An aspartate on a helix, flanked by leucines, alanines and arginines, is the landmark of this site on a bacterial ABC transporter. The binder is a nanobody, and both chains are numbered sequentially, not by an antibody scheme.

Target sequence: MPATPVLRVHRLTKTYASGSRTLTVLRDVSFAVAEGETCAIVGPSGSGKTTLLGLCAGLDDPTEGTVELCGIDLGPLSEDARAEVRNRYVGFVFQTFQLIPTLTALENVMVPAELRGETGVLDHARALLEQVGLGDRLDHYPAQLSGGEQQRVALARAFINRPTILFADEPTGNLDDETGTAIERLIFDLNRAAGTTLVIVTHDLDLARRTGRIIRLKGGRVVSDEPTAVSGAVQDEPVEEGPVEERSVAS

Starting nanobody: EVQLLESGGGEVQPGGSLRLSCAASGFTISYYVMSWYRQAPGKQREWVSTILFSGSTKYAESVKGRFTISRDNAKNTLYLQMSSLRAEDTAVYYCARYKLISGDFENSAGYDVWGQGTLVTVKP

The predicted pose of the binder on its target:
């Protein structure tokens, strides 16, 4: 029996308009990600990969096409319903960490679970922070934490609600090589420990090669989609920097 | 103090069944990845089964379909239900708590808490 995909993207198109000008960032993008699968989306600056991740996570609406998360079509949902889907099924890790600066590490991890009104959250958040190596930093504020420590808090936060899928947007892009390598190992170990589906957007081919599948974007289109273990394509095709045609416009 | 205590081992005939228990104290078992390992006389410690945060399970090929890992969160206890036992299953069985960043459930070095073990003997 084929597995029901955790993420299904069908003919996804995103166009921005400003007055008389339009810019199409994504063009007829289709793929599906199975439960437990790890996948990298790679491409040069301006390829549309961050836009694609935002659409997949239900943070923005496509111009055309559909996104289905955990069997739920996001298109007909109200914004409140999309937020509920994100809170229940999605973990997210950002390049810029996105911690609440007035909350401690422990409080930051608890926020997504407190939105659900659950009990026992404190003990779970402590166990996650201890497991990511921050047992001695529970009461520290983000300003007191290094970039690597902030990302460890963000990872613990991403897993507090036991998500089905984790999206990571350039998760080591603001970190030095040694710290970035440690965070990468932690991402994959948490992914395995939780049994989550993982989608990473990155320009780093070494990181991409650690996933089981690489989807390449160029000019807003999928140009290849291959298993990492089977293909040598990653070895021979460096990520290209394309010309920037993207305009930041409100729609 | 953080401890794991196995029980339920014993002698059994080929084709028989046993259920092993592992009582955890000092931590909440459902917040950690937990595994069973075994060590036959003269052999290296061998991975048997793992239960993830989610409750999803993984098994060594040699035991797939015959062994079932589970946990009872209310009793803070890990189980291994063994059926269709064979002579090759004779070993001391250990439960273990996985340490993140270790990277591999099948590598015994990746575990930070171990029980003292319970002996399972399958008569020839």
């Amino acid at each position: 029996m084929p597995a029901t995909p955790v993420l299904r993207v069908h003919r996804l198109t995103k166009t921005y308009a400003s007055g008389s000008r339009t810019l199409t960032v994504l063009r007829d993008v289709s793929f599906a990600v199975a439960e437990g699968e790890t996948c990298a989306i790679v491409g040069p600056s301006g390829s549309g990969k961050t836009t694609l991740l935002g659409l997949c996570a239900g943070l923005d609406d496509p111009t055309e096409g559909t996104v289905e998360l955990c069997g739920i079509d996001l298109g007909p949902l109200s914004e409140d319903a999309r937020a509920e889907v994100r809170n229940r099924y999605v973990g997210f890790v950002f390049q810029t960490f996105q911690l609440i600066p007035t909350l401690t590490a422990l409080e930051n991890v608890m926020v997504p679970a407190e939105l659900r009104g659950e009990t026992g959250v404190l003990d779970h958040a402590r166990a996650l922070l201890e497991q990511v190596g921050l047992g001695d930093r529970l009461d520290h504020y983000p300003a007191q934490l290094s970039g690597g420590e902030q990302q460890r808090v963000a990872l613990a936060r991403a897993f507090i609600n036991r998500p089905t899928i984790l999206f990571a947007d350039e998760p080591t892009g603001n970190l030095d090589d040694e710290t970035g390598t440690a965070i990468e190992r932690l991402i994959f170990d948490l992914n395995r420990a939780a049994g989550t589906t993982l989608v990473i957007v990155t320009h780093d081919l070494d990181l991409a090669r650690r996933t089981g599948r690489i989807i390449r974007l160029k000019g807003g289109r999928v140009v290849s989609d291959e298993p990492t273990a089977v293909s040598g394509a990653v070895q021979d095709e460096p990520v290209e920097e394309g010309p920037v045609e993207e305009r930041s416009v409100a729609s | 103090e953080v401890q794991l205590l196995e029980s339920g081992g014993g002698e059994v005939q080929p084709g028989g069944s046993l259920r092993l228990s592992c009582a955890a104290s000092g931590f909440t078992i459902s917040y950690y990845v937990m595994s069973w390992y075994r060590q036959a006389p003269g052999k290296q410690r061998e991975w048997v089964s793992t239960i993830l945060f989610s409750g999803s399970t993984k098994y060594a090929e040699s035991v797939k379909g015959r062994f079932t890992i589970s946990r009872d969160n209310a009793k803070n206890t890990l189980y291994l239900q063994m059926s269709s036992l064979r002579a090759e299953d004779t070993a001391v069985y250990y439960c273990a708590r996985y340490k993140l960043i270790s990277g591999d459930f099948e590598n015994s070095a990746g575990y930070d808490v171990w029980g003292q073990g319970t002996l399972v003997t399958v008569k020839p």

Every structure and outcome here is computed, with a model's assessment of the interface standing in for experiment. Cited residues numbered 120 or higher are the target's, and the rest are the binder's. At the start, CDR3 hydrogen-bonds to that aspartate, Asp189, while CDR2 covers the helix end at Ala193 and Ala194, and CDR1 lies along another helix from Asp123 to Gln131.

The CDR3 mutant Ile101→Leu outperforms the starting design in silico and becomes the current lead. Both residues touch target Arg185 and form a backbone hydrogen bond to Asp189, but leucine also rests against Leu186 and Asp189. Moving the branch away from the backbone probably improves the fit to the helix. Elsewhere, binder Ser54 gains a hydrogen bond to Ala194, while Ser102 and Gly103 lose theirs to Asp189.

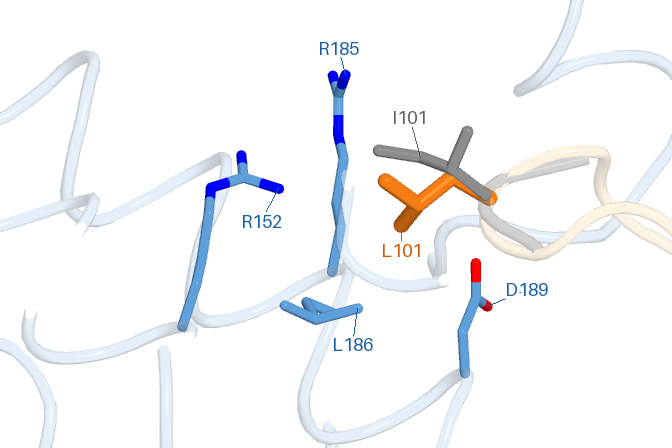
Ile101→Leu, with the old binder laid onto the new pose, shows the old side chain in gray, the new in orange, and target Arg152, Arg185, Leu186 and Asp189 in blue. The close-ups each come from a single predicted structure, whose polar contacts are dashed; the discussion ignores those that don't recur across predictions.

Phe53→Thr + Ser54→Met + Leu100→Ser scores far below the current lead. In CDR2, Phe53 covers target Ala193 and Ala194, and Ser54 bonds to the Ala194 backbone; in CDR3, Leu100 lies against Gln131, Asp189 and Leu190. The mutant cannot be placed reliably. Lost nonpolar surface is a plausible cause, but no single replacement can be blamed.

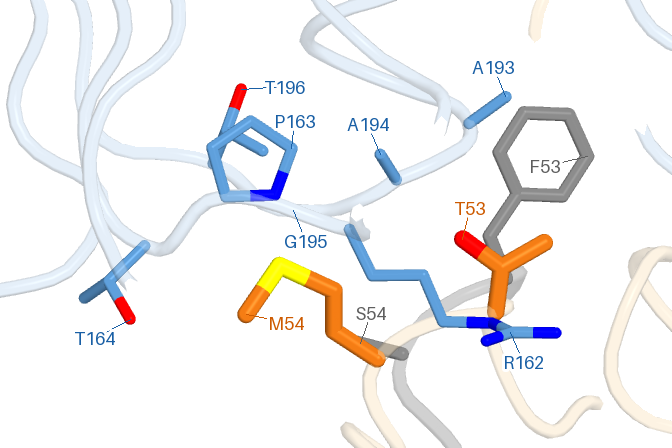
Phe53→Thr + Ser54→Met is shown near target Arg162, Ala193, Ala194 and Gly195.

Ser30→Arg + Tyr98→Gly ranks far worse, with no dependable pose. Ser30 in CDR1 grazes target Arg162, and Tyr98 in CDR3 hydrogen-bonds to Arg192. Repulsion between arginines, removal of the tyrosine side chain, or both could be responsible.

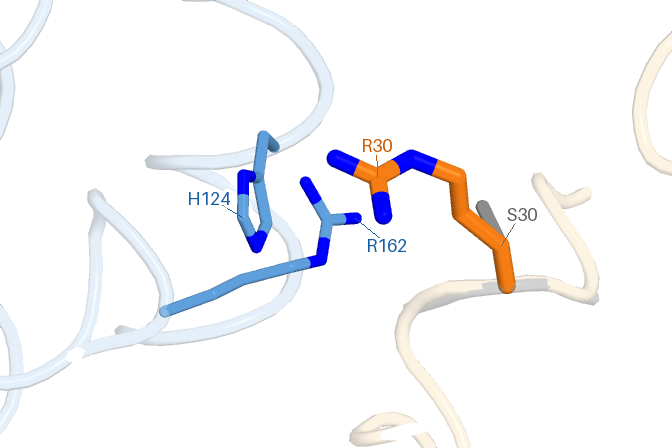
Ser30→Arg is laid onto the earlier pose beside target His124 and Arg162.

Ser54→Asn is predicted to boost binding and is carried forward. Serine bonds only to the backbone of target Ala194, whereas asparagine bonds to the backbones of Ala194 and Gly195 and nestles against both. The longer amide appears well suited to the main-chain groups exposed where the helix ends.

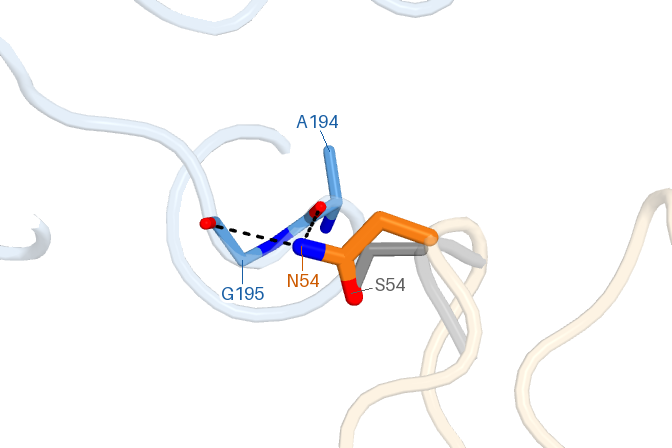
Ser54→Asn is shown with target Ala194 and Gly195.

Phe53→Leu ranks level with the current lead and is not retained. Leucine preserves the packing against target Ala193 and Ala194 and the main-chain bond to Ala193, suggesting that the aromatic ring is dispensable. Binder Asn54 gains a main-chain bond to Ala194, positions 30 and 53 lose their backbone bonds to Arg162, and framework Arg71 no longer sits near that like charge.

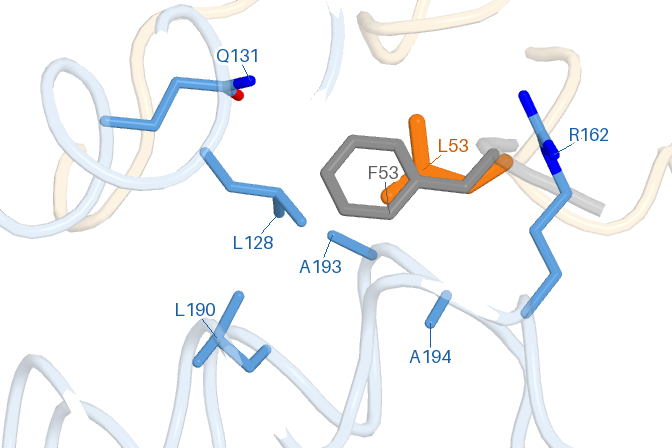
Phe53→Leu appears among target Gln131, Arg162, Ala193 and Ala194.

Leu100→Ile + Asn107→Asp leaves predicted binding essentially unchanged, so the current lead stands. Isoleucine still meets target Gln131 and Leu190 but no longer Asp189, and binder Leu101 loses a backbone bond to Arg185. Position 107 in CDR3 makes no lasting target contact as either residue.

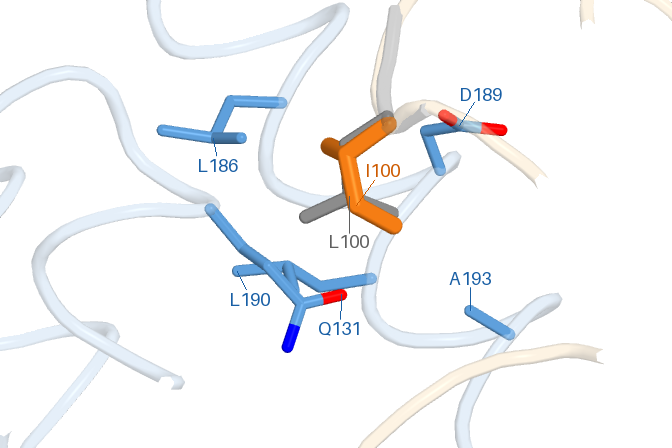
Leu100→Ile is drawn with target Gln131, Leu186, Asp189 and Leu190.

Asn54→Asp + Leu101→Ile + Ser102→Ala underperforms badly in silico. The pose shifts: Asp54 only brushes target Ala194 and Gly195, and Ile101 keeps faint contacts in place of leucine's packing and backbone bonds. Position 102 remains marginal at Asp189. Aspartate cannot donate hydrogen bonds as the amide does, which may contribute, although its effect is not isolated.

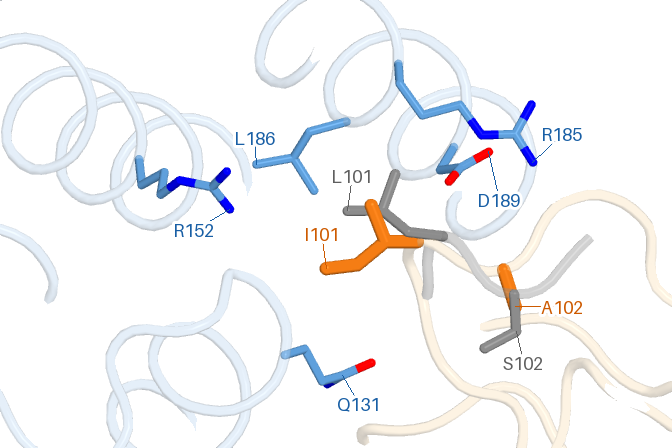
Leu101→Ile + Ser102→Ala is shown near target Arg152, Arg185, Leu186 and Asp189.

Phe53→Val is predicted to bind worse. Valine keeps the packing and main-chain bond at target Ala193 but loses Ala194 and the backbone bond to Arg162; binder Ser30 and Leu101 also lose backbone bonds. Since leucine gives up the Arg162 bond without penalty, valine's shorter, β-branched shape is the likelier cause.

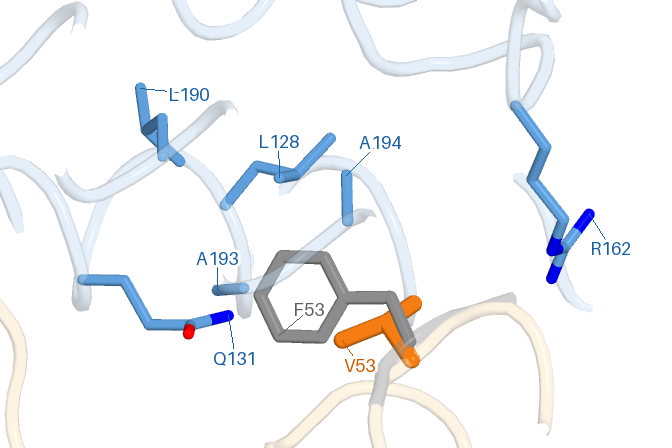
Phe53→Val appears among target Gln131, Arg162, Ala193 and Ala194.

Leu100→Tyr scores far below the current lead and yields no trustworthy pose. Leucine sits among target Gln131, Asp189 and Leu190, where two helices meet. That space is probably too tight for a phenol ring.

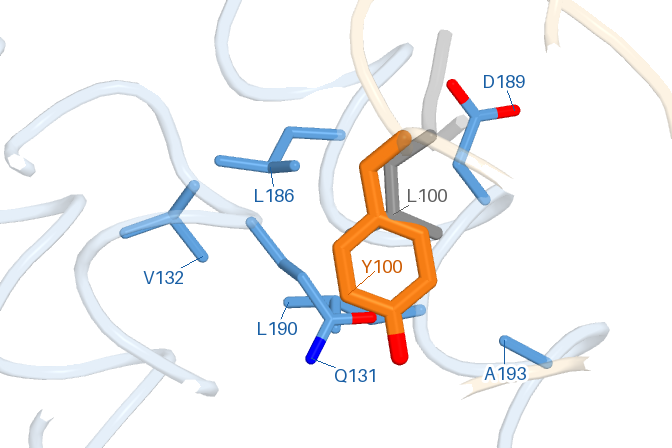
Leu100→Tyr is drawn with target Gln131, Val132, Asp189 and Leu190.

Asn54→Gly + Leu101→Ile + Ala109→Gly ranks far worse, and its placement is uncertain. It removes the amide that bonds to target Ala194 and Gly195 and the leucine that lies on Arg185 and Leu186. Either loss could matter, as could extra CDR3 flexibility at position 109, where alanine has no stable target contact.

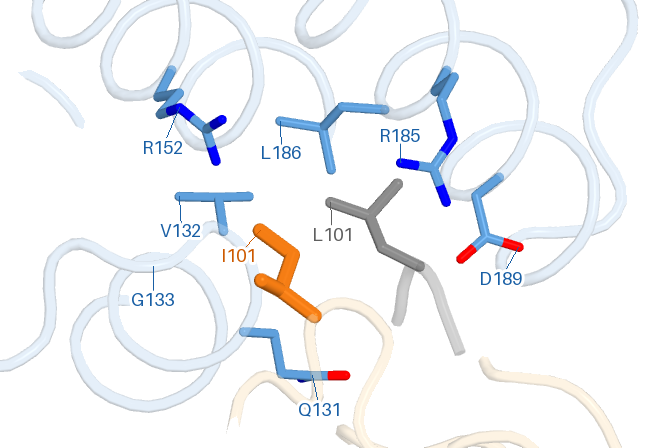
Leu101→Ile is laid onto the earlier pose near target Val132, Arg185, Leu186 and Asp189.

Phe53→Leu + Leu100→Ile + Ser108→Pro scores above the current lead and takes its place. Leu53 still covers target Ala193 and Ala194, Ile100 still meets Gln131 and Leu190, and binder Arg71 is no longer near Arg162. The first two replacements appeared earlier in neutral mutants, and position 108 makes no steady contact, so the contacts do not explain the gain. Proline may stiffen CDR3, but it is not tested alone.

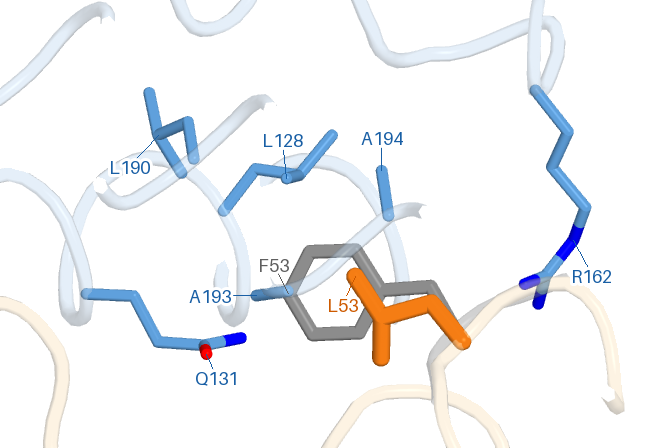
Phe53→Leu is shown with target Leu128, Arg162, Leu190, Ala193 and Ala194.

Ser102→Gly + Gly110→Ser is predicted to bind better, and both CDR3 replacements are kept. Where serine only skims target Asp189, Gly102 forms a backbone hydrogen bond, perhaps because glycine permits a different turn. Binder Ile100 now reaches Asp189 and Leu53 bonds to Arg162, although Arg71 again nears that arginine and Leu101 loses its Leu186 packing and Asp189 bond. Position 110 has no regular contact, but an indirect contribution remains possible.

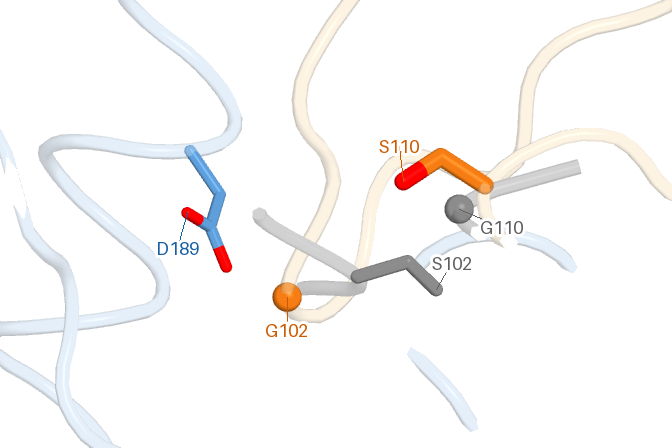
Ser102→Gly + Gly110→Ser is shown with target Asp189.

Tyr31→Asp + Ile100→Tyr + Leu101→Ile is predicted to diminish binding sharply. In CDR1, Asp31 gains a salt bridge to target Arg162 and a hydrogen bond to His124, but gives up tyrosine's contacts with Gly120 and Asp123. Tyr100 disengages, Ile101 takes over its place on Gln131, Asp189 and Leu190, and Gly102 loses its Asp189 bond. This rearrangement is consistent with tyrosine fitting poorly at position 100, though the other replacements may share the cost.

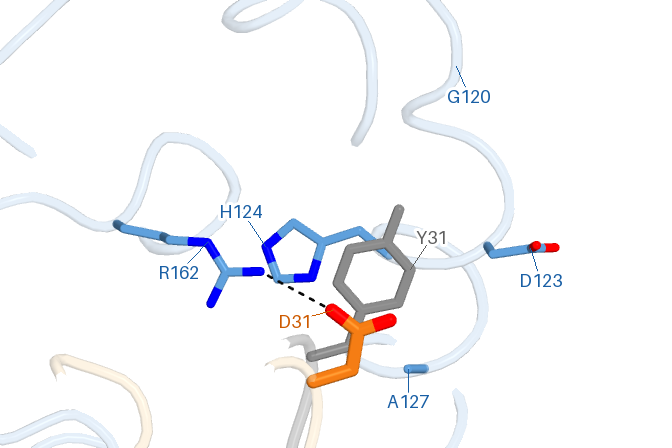
Tyr31→Asp appears with target Gly120, Asp123, His124, Ala127 and Arg162.

Asn54→Gly alone ranks far worse than the current lead. The hydrogen bonds and packing at target Ala194 and Gly195 shrink to a glancing contact with Ala194, while binder Leu53 loses its Arg162 bond and Leu101 leaves Val132. New packing by Leu52 on Ala193 and Ala194 apparently cannot make up for the amide.

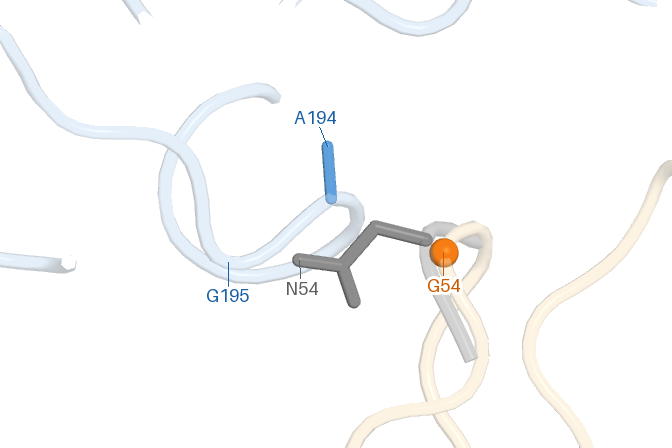
Asn54→Gly is shown beside target Ala194 and Gly195.

Tyr32→Gln + Gly102→Asn + Phe105→Val scores far below the current lead, without a reliable pose. It removes the CDR1 ring that rests on target Ala127 and Gln131 and the CDR3 ring that rests on Arg192, and it alters the glycine bonded to Asp189. Their separate contributions cannot be resolved.

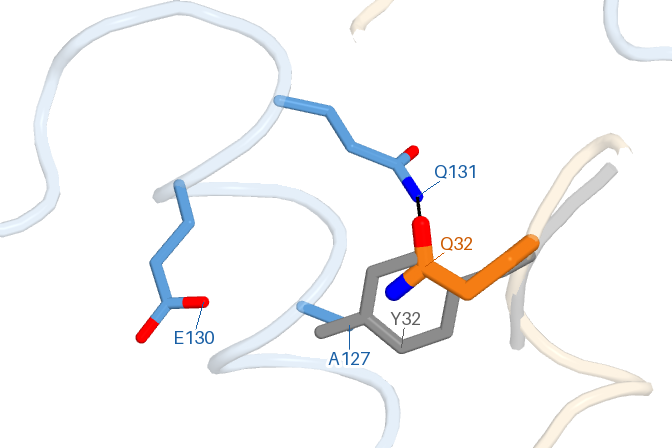
Tyr32→Gln is drawn with target Ala127, Glu130 and Gln131.

Asn54→Leu underperforms the current lead in silico. Leucine lies against target Arg162, Ala194 and Thr196 and forms a main-chain bond with Ala194, but its side chain cannot make asparagine's hydrogen bonds to Ala194 and Gly195, and binder Leu53 loses its Arg162 bond. Nonpolar contact seems to compensate only partly.

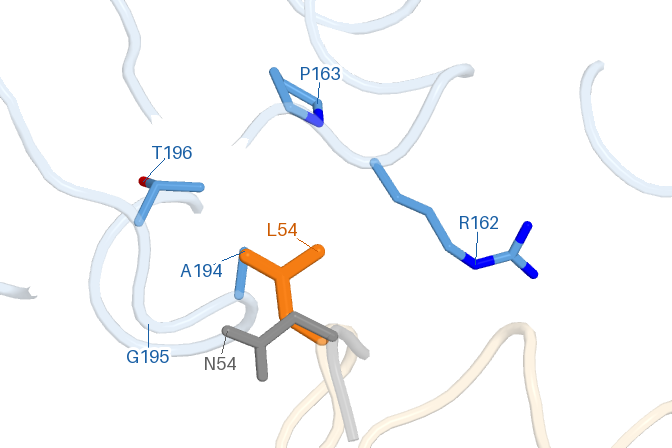
Asn54→Leu appears among target Arg162, Ala194, Gly195 and Thr196.

Asn54→Ile is predicted to bind much worse. Isoleucine touches target Arg162, Ala194 and Gly195 and makes a main-chain bond with Ala194, while binder Leu52 gains packing. The side-chain hydrogen bonds are again missing, which suggests that filling this space is not enough.

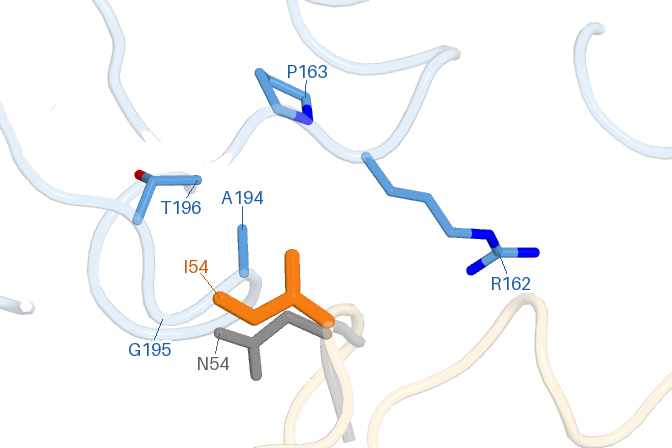
Asn54→Ile appears among target Arg162, Pro163, Ala194 and Gly195.

The best design carries Phe53→Leu + Ser54→Asn + Leu100→Ile + Ile101→Leu + Ser102→Gly + Ser108→Pro + Gly110→Ser. It ranks far better than the start, and its interface is predicted with confidence.

Final sequence: EVQLLESGGGEVQPGGSLRLSCAASGFTISYYVMSWYRQAPGKQREWVSTILLNGSTKYAESVKGRFTISRDNAKNTLYLQMSSLRAEDTAVYYCARYKILGGDFENPASYDVWGQGTLVTVKP

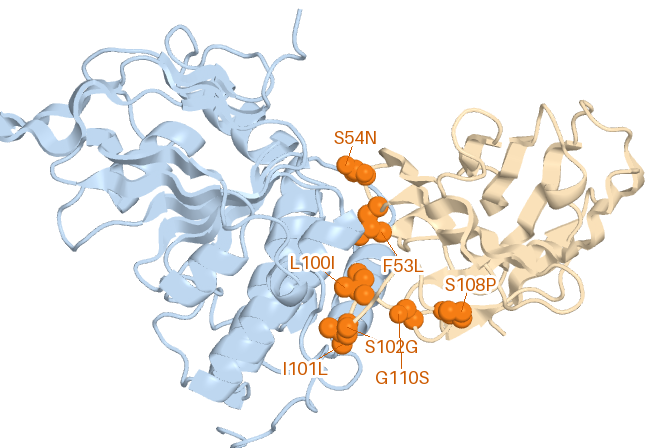
The final complex shows the target in pale blue, the binder in pale orange, and side chains that differ from the start as orange spheres.

The predictions favor asparagine at binder position 54, hydrogen-bonding to the target backbone at Ala194 and Gly195, next to leucine or phenylalanine at 53 over Ala193 and Ala194. In CDR3 they favor leucine or isoleucine at 100 against Gln131 and Leu190, leucine at 101, and a backbone able to bond to Asp189. Gly102, Pro108 and Ser110 are supported only in combinations. Tyr31, Tyr32 and Phe105 supply aromatic packing and, like Tyr98, are reasonable to keep, though none is tested alone. The predictions disfavor glycine or aliphatic side chains at 54, valine at 53 and tyrosine at 100.